# Tuning an antibody against a PadR family regulator

A glutamate sits just past the end of a helix, between an alanine and a proline: a negative charge in an otherwise greasy stretch. It is the landmark of our site on the target, a PadR family transcriptional regulator from Aliidiomarina.

Target sequence: MARNESEQIYKGLLDTLVLNVLLAEPNYGFGIKETLREQLGDDADVVKEATLYPLLHRLERKELVLSYRQPGDRGTPRKYYKITQSGHQYLKQQIEAWRQVSALLDRTIFKKD

Starting antibody Fv: VH: EVQLVESGGGLVQPGGSLRLSCAASGFTFSSYSIHWVRQAPGKGLEWVGWISTSSGRTDYADSVKGRFTISADTSKNTAYLQMNSLRAEDTAVYYCARGPGFFDYWGQGTLVTVSS VL: DIQMTQSPSSLSASVGDRVTITCRASQDISLYLAWYQQKPGKAPKLLIYSADFLQSGVPSRFSGSGSGTDFTLTISSLQPEDFATYYCQQSLQRPYTFGQGTKVEIK

Folding the sequences together gives this model.
């Protein structure tokens, strides 16, 4: 798979990945970006500020996350996000959907049967 | 397999110092935070502090702030807890655990006893 | 700091019993609650994270529920290996805090 095609697949998954980071603890935009970039390694280019902040805004508009202001690690005020009950339920649904896609790929494209 | 192994515990007099190590294997060290959690004999669990293995940022419980320092050496996949000005109430089993937020893997613990 | 209070402090139960342990936070922690099991001389083991997500490898007889300030761990049919001490932990904000523990003993 070409690198550009891999990036498109990750973009379709990115809302799930962001919600999963916020499932563990609340975090602010840079912290979320840093966490995702470390997790994605070579594919980290999909996680840019130009991609991430519009996504966070969209998740908040959908009420899947909630933002608030809190002093960061060095005392500077930062906009933190936490997952809501709606976001928690949405994430469960997304995880199940991706499991189903993975199983489909295993039996068709990857030919694991 | 994910493993965390603490070492460096022992007996130390009040006012003394001790350095604990947490050797990590089986996962990408820089993708997780490392937390220190302690348990006094017969007591519950108390969070001590953490380090971001990617940025080096740390934070500490008030009970240890100014006396304990957490560091990491990513080339050795190892975190450290430097404990200074030890007090009797610091006597505990010290665990390292993999975060963030909740702790999915824990080491076996190392006992620190602070006694005259 | 967020205080976490568990109840009961201990309980006695028989194999096959349904066991319920509660955890109350001193302030709204949303869904940021984990449950751990600890056996004597061993490190804690994660059971439940984010209120009701089951950790990989944990038997389905364990379940979590709750949000806000009140949370519950349920063991639907207690097994011999489930006699242990259970702790809740909030992950909303540092310092992370644990409940005082609930010891589950054989009747």
């Amino acid at each position: 798979m070409a690198r550009n095609e891999s990036e498109q697949i990750y973009k379709g998954l990115l809302d799930t990945l962001v919600l999963n980071v916020l499932l563990a603890e609340p975090n602010y935009g840079f912290g979320i970006k840093e966490t995702l970039r470390e997790q994605l390694g070579d594919d980290a280019d999909v996680v840019k500020e130009a991609t991430l902040y519009p996504l966070l805004h969209r998740l908040e508009r959908k009420e899947l996350v909630l933002s608030y202001r809190q002093p960061g690690d060095r005392g500077t005020p930062r906009k933190y996000y936490k997952i809501t009950q709606s976001g928690h339920q949405y994430l469960k649904q997304q995880i199940e959907a991706w499991r189903q896609v993975s199983a489909l790929l295993d039996r068709t494209i990857f030919k694991k049967d | 397999e994910v493993q965390l192994v603490e070492s460096g515990g022992g007996l130390v007099q009040p006012g003394g110092s001790l350095r604990l190590s947490c050797a990590a294997s089986g996962f990408t060290f820089s993708s997780y935070s490392i937390h220190w959690v302690r348990q006094a004999p017969g007591k519950g669990l108390e969070w001590v502090g953490w380090i971001s293995t990617s940025s080096g940022r740390t934070d500490y419980a008030d009970s240890v702030k100014g006396r304990f320092t957490i560091s990491a050496d990513t080339s050795k996949n190892t975190a450290y807890l430097q404990m200074n000005s030890l007090r009797a109430e610091d006597t505990a089993v010290y665990y390292c655990a993999r975060g963030p937020g909740f702790f999915d893997y824990w080491g076996q613990g190392t006992l620190v006893t602070v006694s005259s | 700091d967020i205080q976490m209070t568990q109840s009961p402090s201990s309980l006695s139960a028989s194999v096959g019993d349904r066991v319920t342990i509660t955890c109350r936070a001193s302030q709204d922690i949303s869904l940021y609650l984990a449950w751990y099991q600890q056996k004597p001389g061993k490190a804690p083991k994660l059971l439940i994270y984010s209120a009701d997500f089951l950790q990989s490898g944990v038997p389905s007889r364990f379940s979590g529920s709750g949000s806000g300030t009140d949370f519950t761990l349920t063991i639907s049919s207690l097994q011999p290996e489930d006699f242990a001490t259970y702790y809740c932990q909030q992950s909303l904000q540092r310092p992370y805090t644990f409940g005082q523990g609930t010891k589950v003993e054989i009747k």

All structures and binding effects here are computed, with a model's score for the interface standing in for experiment. Antibody residues carry H: (heavy) or L: (light) and are numbered sequentially along each chain; unprefixed residues belong to the target. Each round mutates the baseline, the best design so far.

## Round 1: L:F53Y

L:F53 rests against L23, H88 and K92. With tyrosine, predicted affinity is about the same, and the baseline stays. The ring keeps its neighbors and adds hydrogen bonds to the H88 and K92 backbone. Losses elsewhere may offset these: L:S50 drops its bond to L23, and H:R57 its packing against D73.

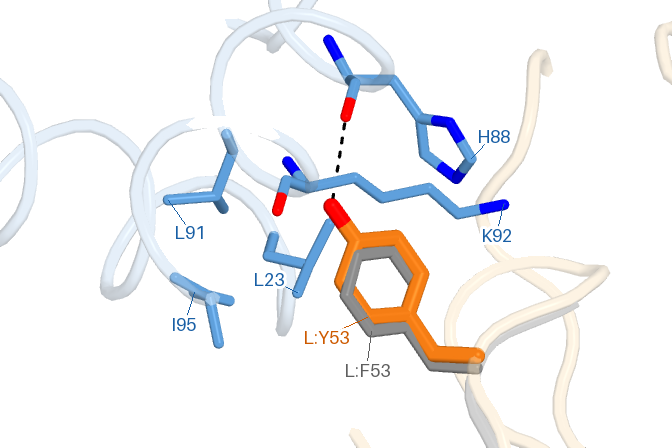
L:F53Y near L23, H88 and K92, with the old side chain gray, the new one orange and target residues blue. Throughout, dashed lines are the polar contacts of just the one model drawn; only those that persist from model to model count as bonds in the text.

## Round 2: L:Y32I, L:R94F

L:Y32 nestles among L22 through P26, K82 and I83, hydrogen-bonding to the L22 and I83 backbone. L:R94 forms a salt bridge with D73. Predicted affinity is far lower. No reliable pose emerges, but neither replacement can reproduce those polar interactions.

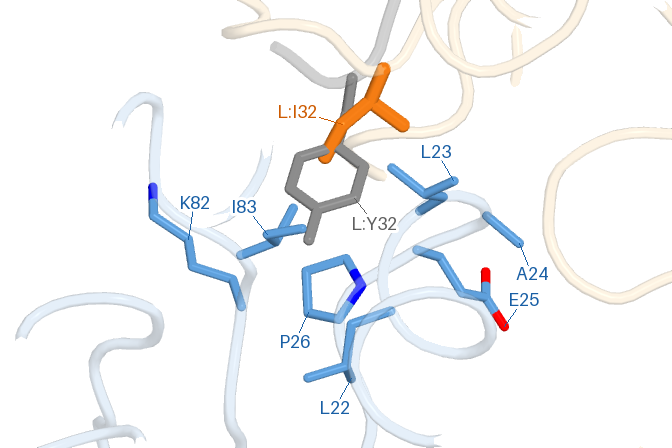
L:Y32I among L22 through P26, K82 and I83.

## Round 3: H:S55G

H:S55 has no lasting contact with the target. The score is essentially unchanged, so serine stays. Glycine finds no partner either, which probably explains the tie.

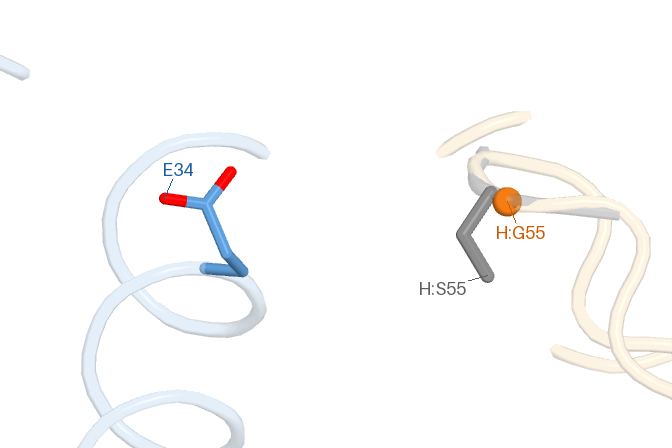
H:S55G shown with E34.

## Round 4: H:P100K, L:L92I

H:P100 leans on E25, and L:L92 on P26. Predicted affinity is higher, and both mutations join the baseline. The lysine lies against T35 and forms a salt bridge with E38, while isoleucine stays on P26. A positive charge plausibly suits this acidic patch, though the pair's contributions cannot be separated.

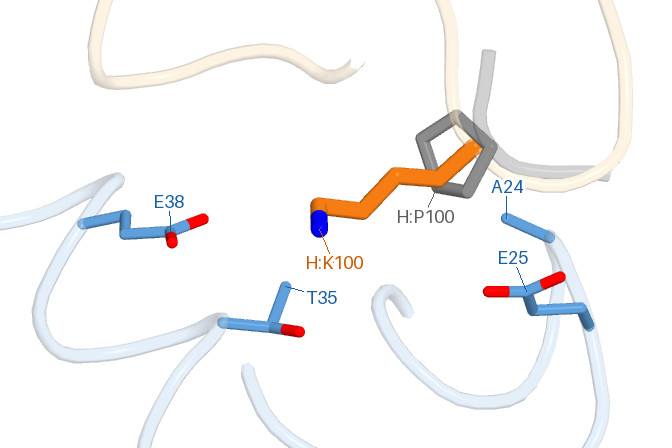
H:P100K with A24, E25, T35 and E38.

## Round 5: L:S91K

L:S91 hydrogen-bonds to the A24 backbone. The mutant is inferior by the score. Lysine only grazes P26, while H:S31 and H:K100 lose their polar links to E38, and L:Y96 its bond to E25. The long side chain may unsettle its neighbors.

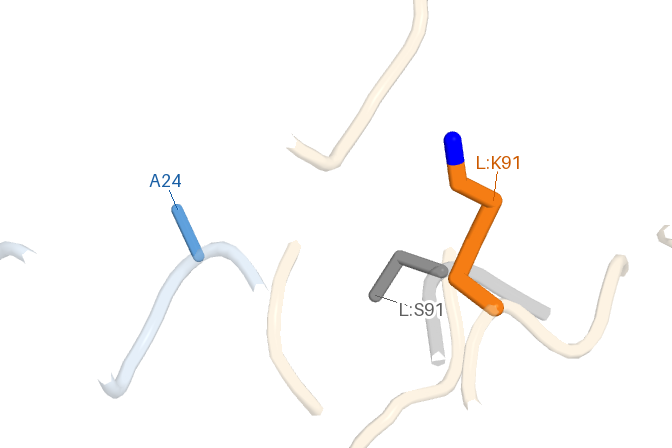
L:S91K beside A24.

## Round 6: L:L31W, L:S50T, L:I92V, L:Y96F

L:L31 touches H88, and L:I92 touches P26. L:S50 hydrogen-bonds with L23 and H88, and L:Y96 with E25. This set has much lower predicted affinity. The model cannot place it confidently; crowding near H88 and removal of the hydroxyl facing E25 are possible causes.

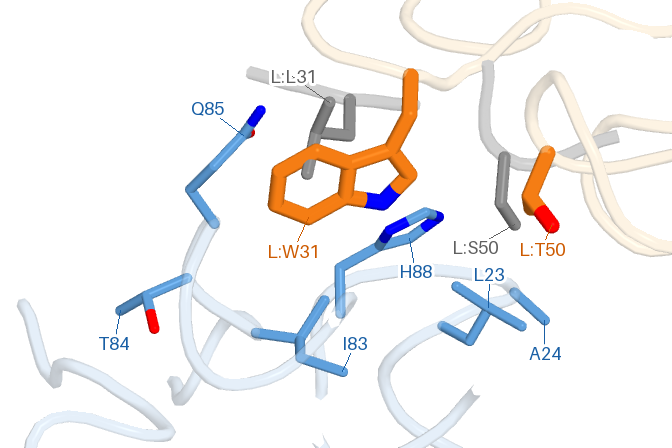
L:L31W and L:S50T near L23, Q85 and H88.

## Round 7: H:K100N

H:K100 contacts T35 and pairs with E38. Predicted affinity holds roughly level, and lysine stays. Asparagine merely brushes A24, E25 and T35, so the salt bridge looks dispensable. Round 4's gain may owe more to removing proline, or to L:L92I.

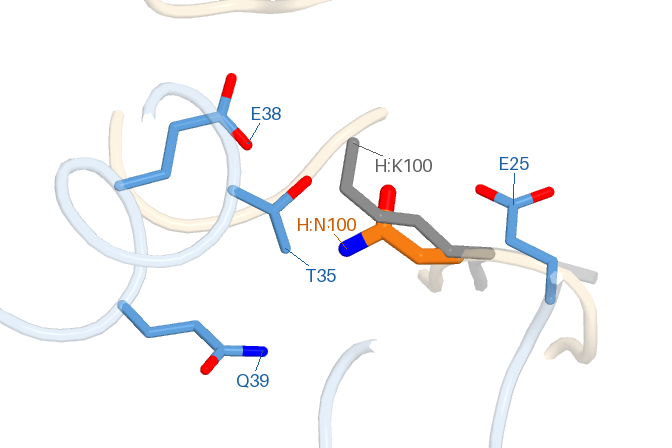
H:K100N with E25, T35, E38 and Q39.

## Round 8: H:F102G, L:S30G, L:Y32Q, L:F53W

H:F102 covers A24, L:S30 skims I83, L:Y32 bonds to L22 and I83, and L:F53 meets L23, H88 and K92. By the score, the result is far inferior. With no dependable structure, we can only suspect that removing two aromatic rings and enlarging another spoils the fit.

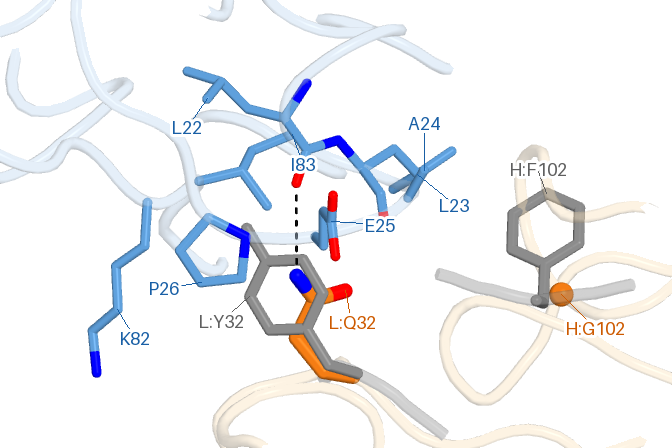
L:Y32Q and H:F102G around L22 through P26, K82 and I83.

## Round 9: H:S54N, H:S55D, L:Y32F, L:S91N

H:S54 hydrogen-bonds to E38, L:Y32 to L22 and I83, and L:S91 to A24; H:S55 has no regular partner. Predicted affinity comes out lower. L:N91 preserves the A24 bond, but H:N54 lets go of E38, and L:F32 keeps only part of the tyrosine's packing and none of its bonds. Contacts from H:S31, H:R57 and L:I92 also disappear, so the cost is probably shared.

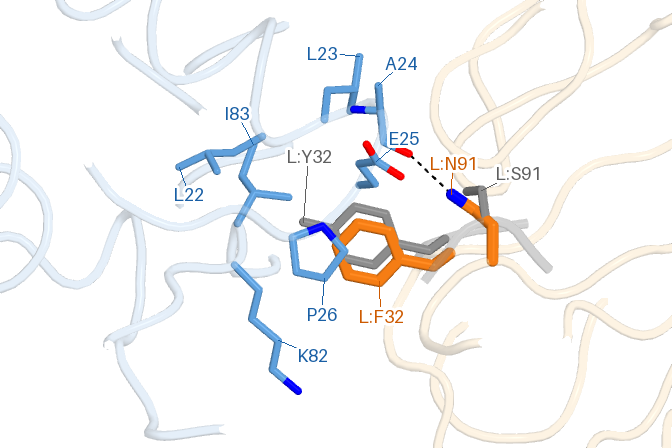
L:Y32F and L:S91N with L22 through P26, K82 and I83.

## Round 10: L:S50Y

L:S50 tucks against L23, bonding to that residue's backbone, while its own backbone bonds to H88. Tyrosine sends predicted affinity far lower. The pose becomes uncertain, most likely because a ring cannot fit where serine sits.

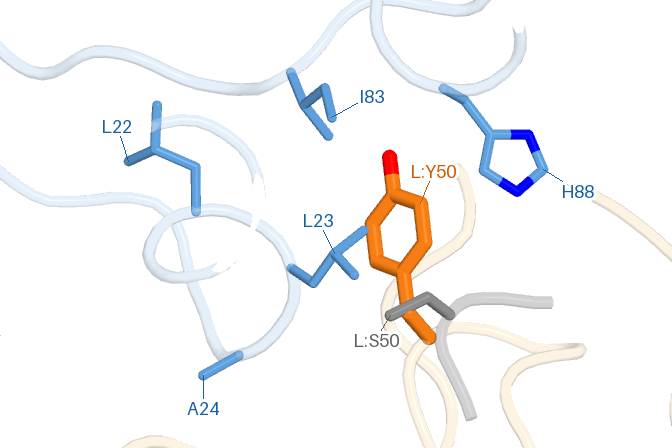
L:S50Y near L23, A24 and H88.

## Round 11: H:K100Q, H:F102Y, L:Y32F, L:S91G

H:K100 pairs with E38, H:F102 and L:S91 meet A24, and L:Y32 bonds to L22 and I83. The combination is greatly inferior by the score. Both rings still pack, but H:Q100 and L:G91 make only glancing contact. The salt bridge and the hydrogen bonds of both light-chain residues vanish together, and the losses may add up.

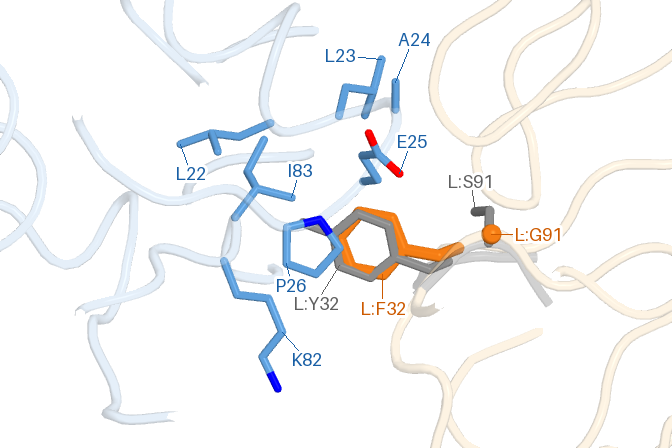
L:Y32F and L:S91G beside L22 through P26, K82 and I83.

## Round 12: H:S30R, H:F102Y, L:Y32F, L:I92L

H:S30 grazes E38, H:F102 sits on A24, L:Y32 bonds to L22 and I83, and L:I92 touches P26. Predicted affinity is lower. Three replacements keep similar contacts, but L:F32 lacks the backbone bonds, and L:S91 loses its bond to A24. That makes the missing tyrosine hydroxyl the leading suspect.

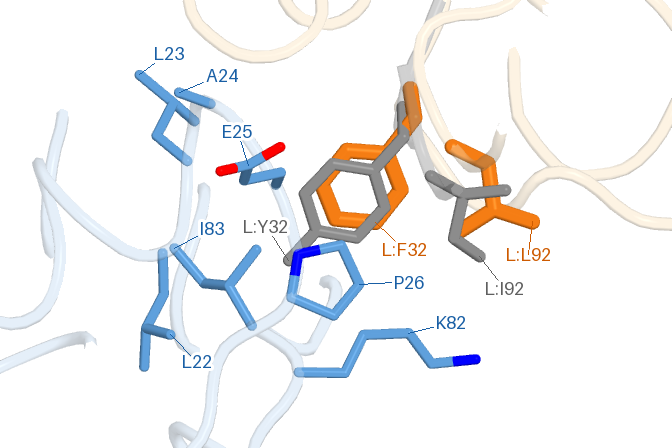
L:Y32F and L:I92L near L22 through P26, K82 and I83.

## Round 13: L:D52Y, L:S91Y

L:D52 hydrogen-bonds to H88 and pairs with K92, while L:S91 bonds to A24. The double mutant is far inferior by the score. It yields no trustworthy pose, though lost charge pairing and added bulk could both contribute.

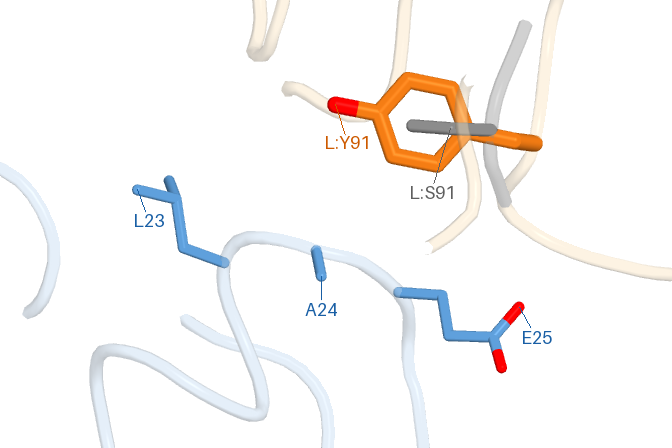
L:S91Y with L23, A24 and E25.

## Round 14: L:Y96R

L:Y96 offers a hydrogen bond to E25. With arginine, predicted affinity is higher, making this the new baseline. A salt bridge replaces the neutral bond, probably a better match for the carboxylate. Elsewhere, H:R57 gains a salt bridge to E34, and H:K100 settles against E25.

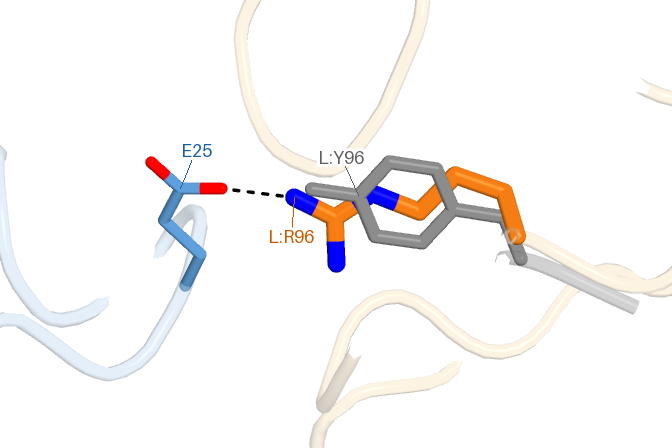
L:Y96R beside E25.

## Round 15: H:S31Q, H:G101I, H:F102Y, L:F53Y

H:S31 bonds to the E38 backbone, and the backbone of H:G101 to E25. H:F102 touches A24, and L:F53 lies against L23, H88 and K92. Predicted affinity is much lower. No clear pose is available to explain why, but a branched isoleucine in place of glycine may distort the loop beside E25.

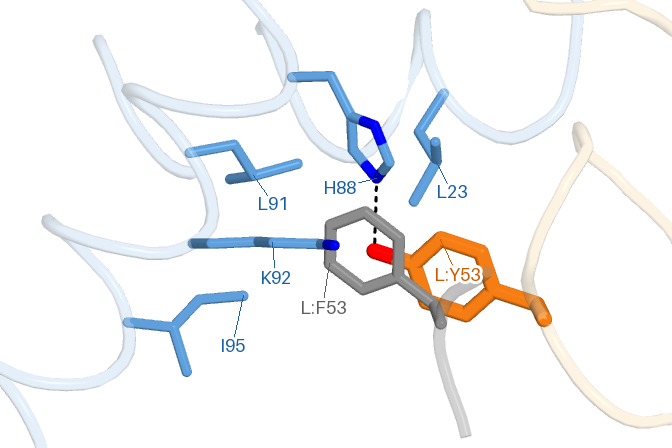
L:F53Y with L23, H88, L91, K92 and I95.

## Round 16: H:S31D, H:S54N, H:F102T, L:D52N

Both serines hydrogen-bond with E38, H:F102 covers A24, and L:D52 engages H88 and K92. This variant proves far inferior by the score. H:D31 puts a negative charge near E38, likely repelling it, while H:N54 disengages and H:T102 scarcely reaches A24. L:N52 hydrogen-bonds to both its partners but forms no salt bridge, and H:R57 loses E34.

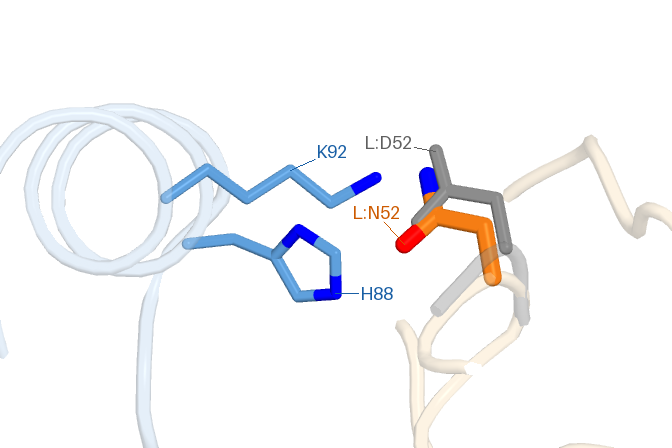
L:D52N near H88 and K92.

## Round 17: H:F29R, H:R57I, H:F102Y, L:S30G

H:F29 has no stable target contact, H:R57 pairs with E34 and D73, H:F102 rests on A24, and L:S30 brushes I83. The design is superior by the score, and all four mutations are kept. H:R29 lies against Q39 and bonds to its backbone, H:I57 meets D73 and R74, and H:Y102 stays on A24. L:G30 has no steady contact. The new interactions may outweigh the lost salt bridges and H:S31's lost bond to E38, but no single mutation can be credited.

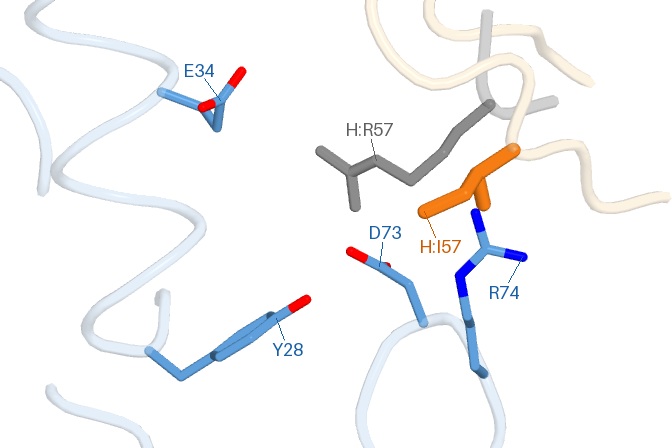
H:R57I with Y28, E34, D73 and R74.

## The resulting design

Round 17 gives the best design overall, with far higher predicted affinity than the start and a confidently modelled interface. It carries H:F29R, H:R57I, H:P100K, H:F102Y, L:S30G, L:L92I and L:Y96R.

Final sequence: VH: EVQLVESGGGLVQPGGSLRLSCAASGFTRSSYSIHWVRQAPGKGLEWVGWISTSSGITDYADSVKGRFTISADTSKNTAYLQMNSLRAEDTAVYYCARGKGYFDYWGQGTLVTVSS VL: DIQMTQSPSSLSASVGDRVTITCRASQDIGLYLAWYQQKPGKAPKLLIYSADFLQSGVPSRFSGSGSGTDFTLTISSLQPEDFATYYCQQSIQRPRTFGQGTKVEIK

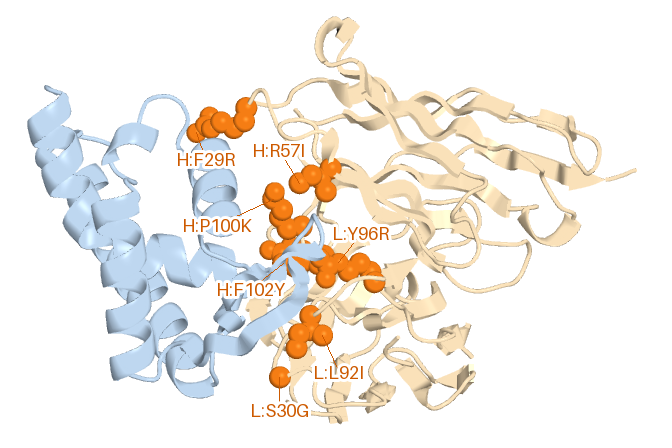
The final complex, with the target pale blue, the binder pale orange and side chains that differ from the start as orange spheres.

## What this target wants

The predictions favor a close grip on L22 through P26. Tyrosine at L:32 supplies both packing and bonds to the target backbone; every design replacing it scores worse, although always alongside other mutations. Small serines suit L:50 and L:91. Around them, the favored designs keep aromatic rings at H:102 and L:53, aliphatic side chains at L:31 and L:92, and aspartate at L:52 facing K92.

For the acidic residues, the clearest preference is arginine at L:96 opposite E25, the only gain traced to one mutation. L:R94 also remains paired with D73. Charge seems optional at H:100, where asparagine does about as well as lysine, while isoleucine at H:57 and arginine at H:29 are supported only as part of a group.

The predictions argue against bulk at L:50 or L:91 and, more tentatively, against removing the L:Y32 hydroxyl, enlarging H:G101 or placing an acid beside E38.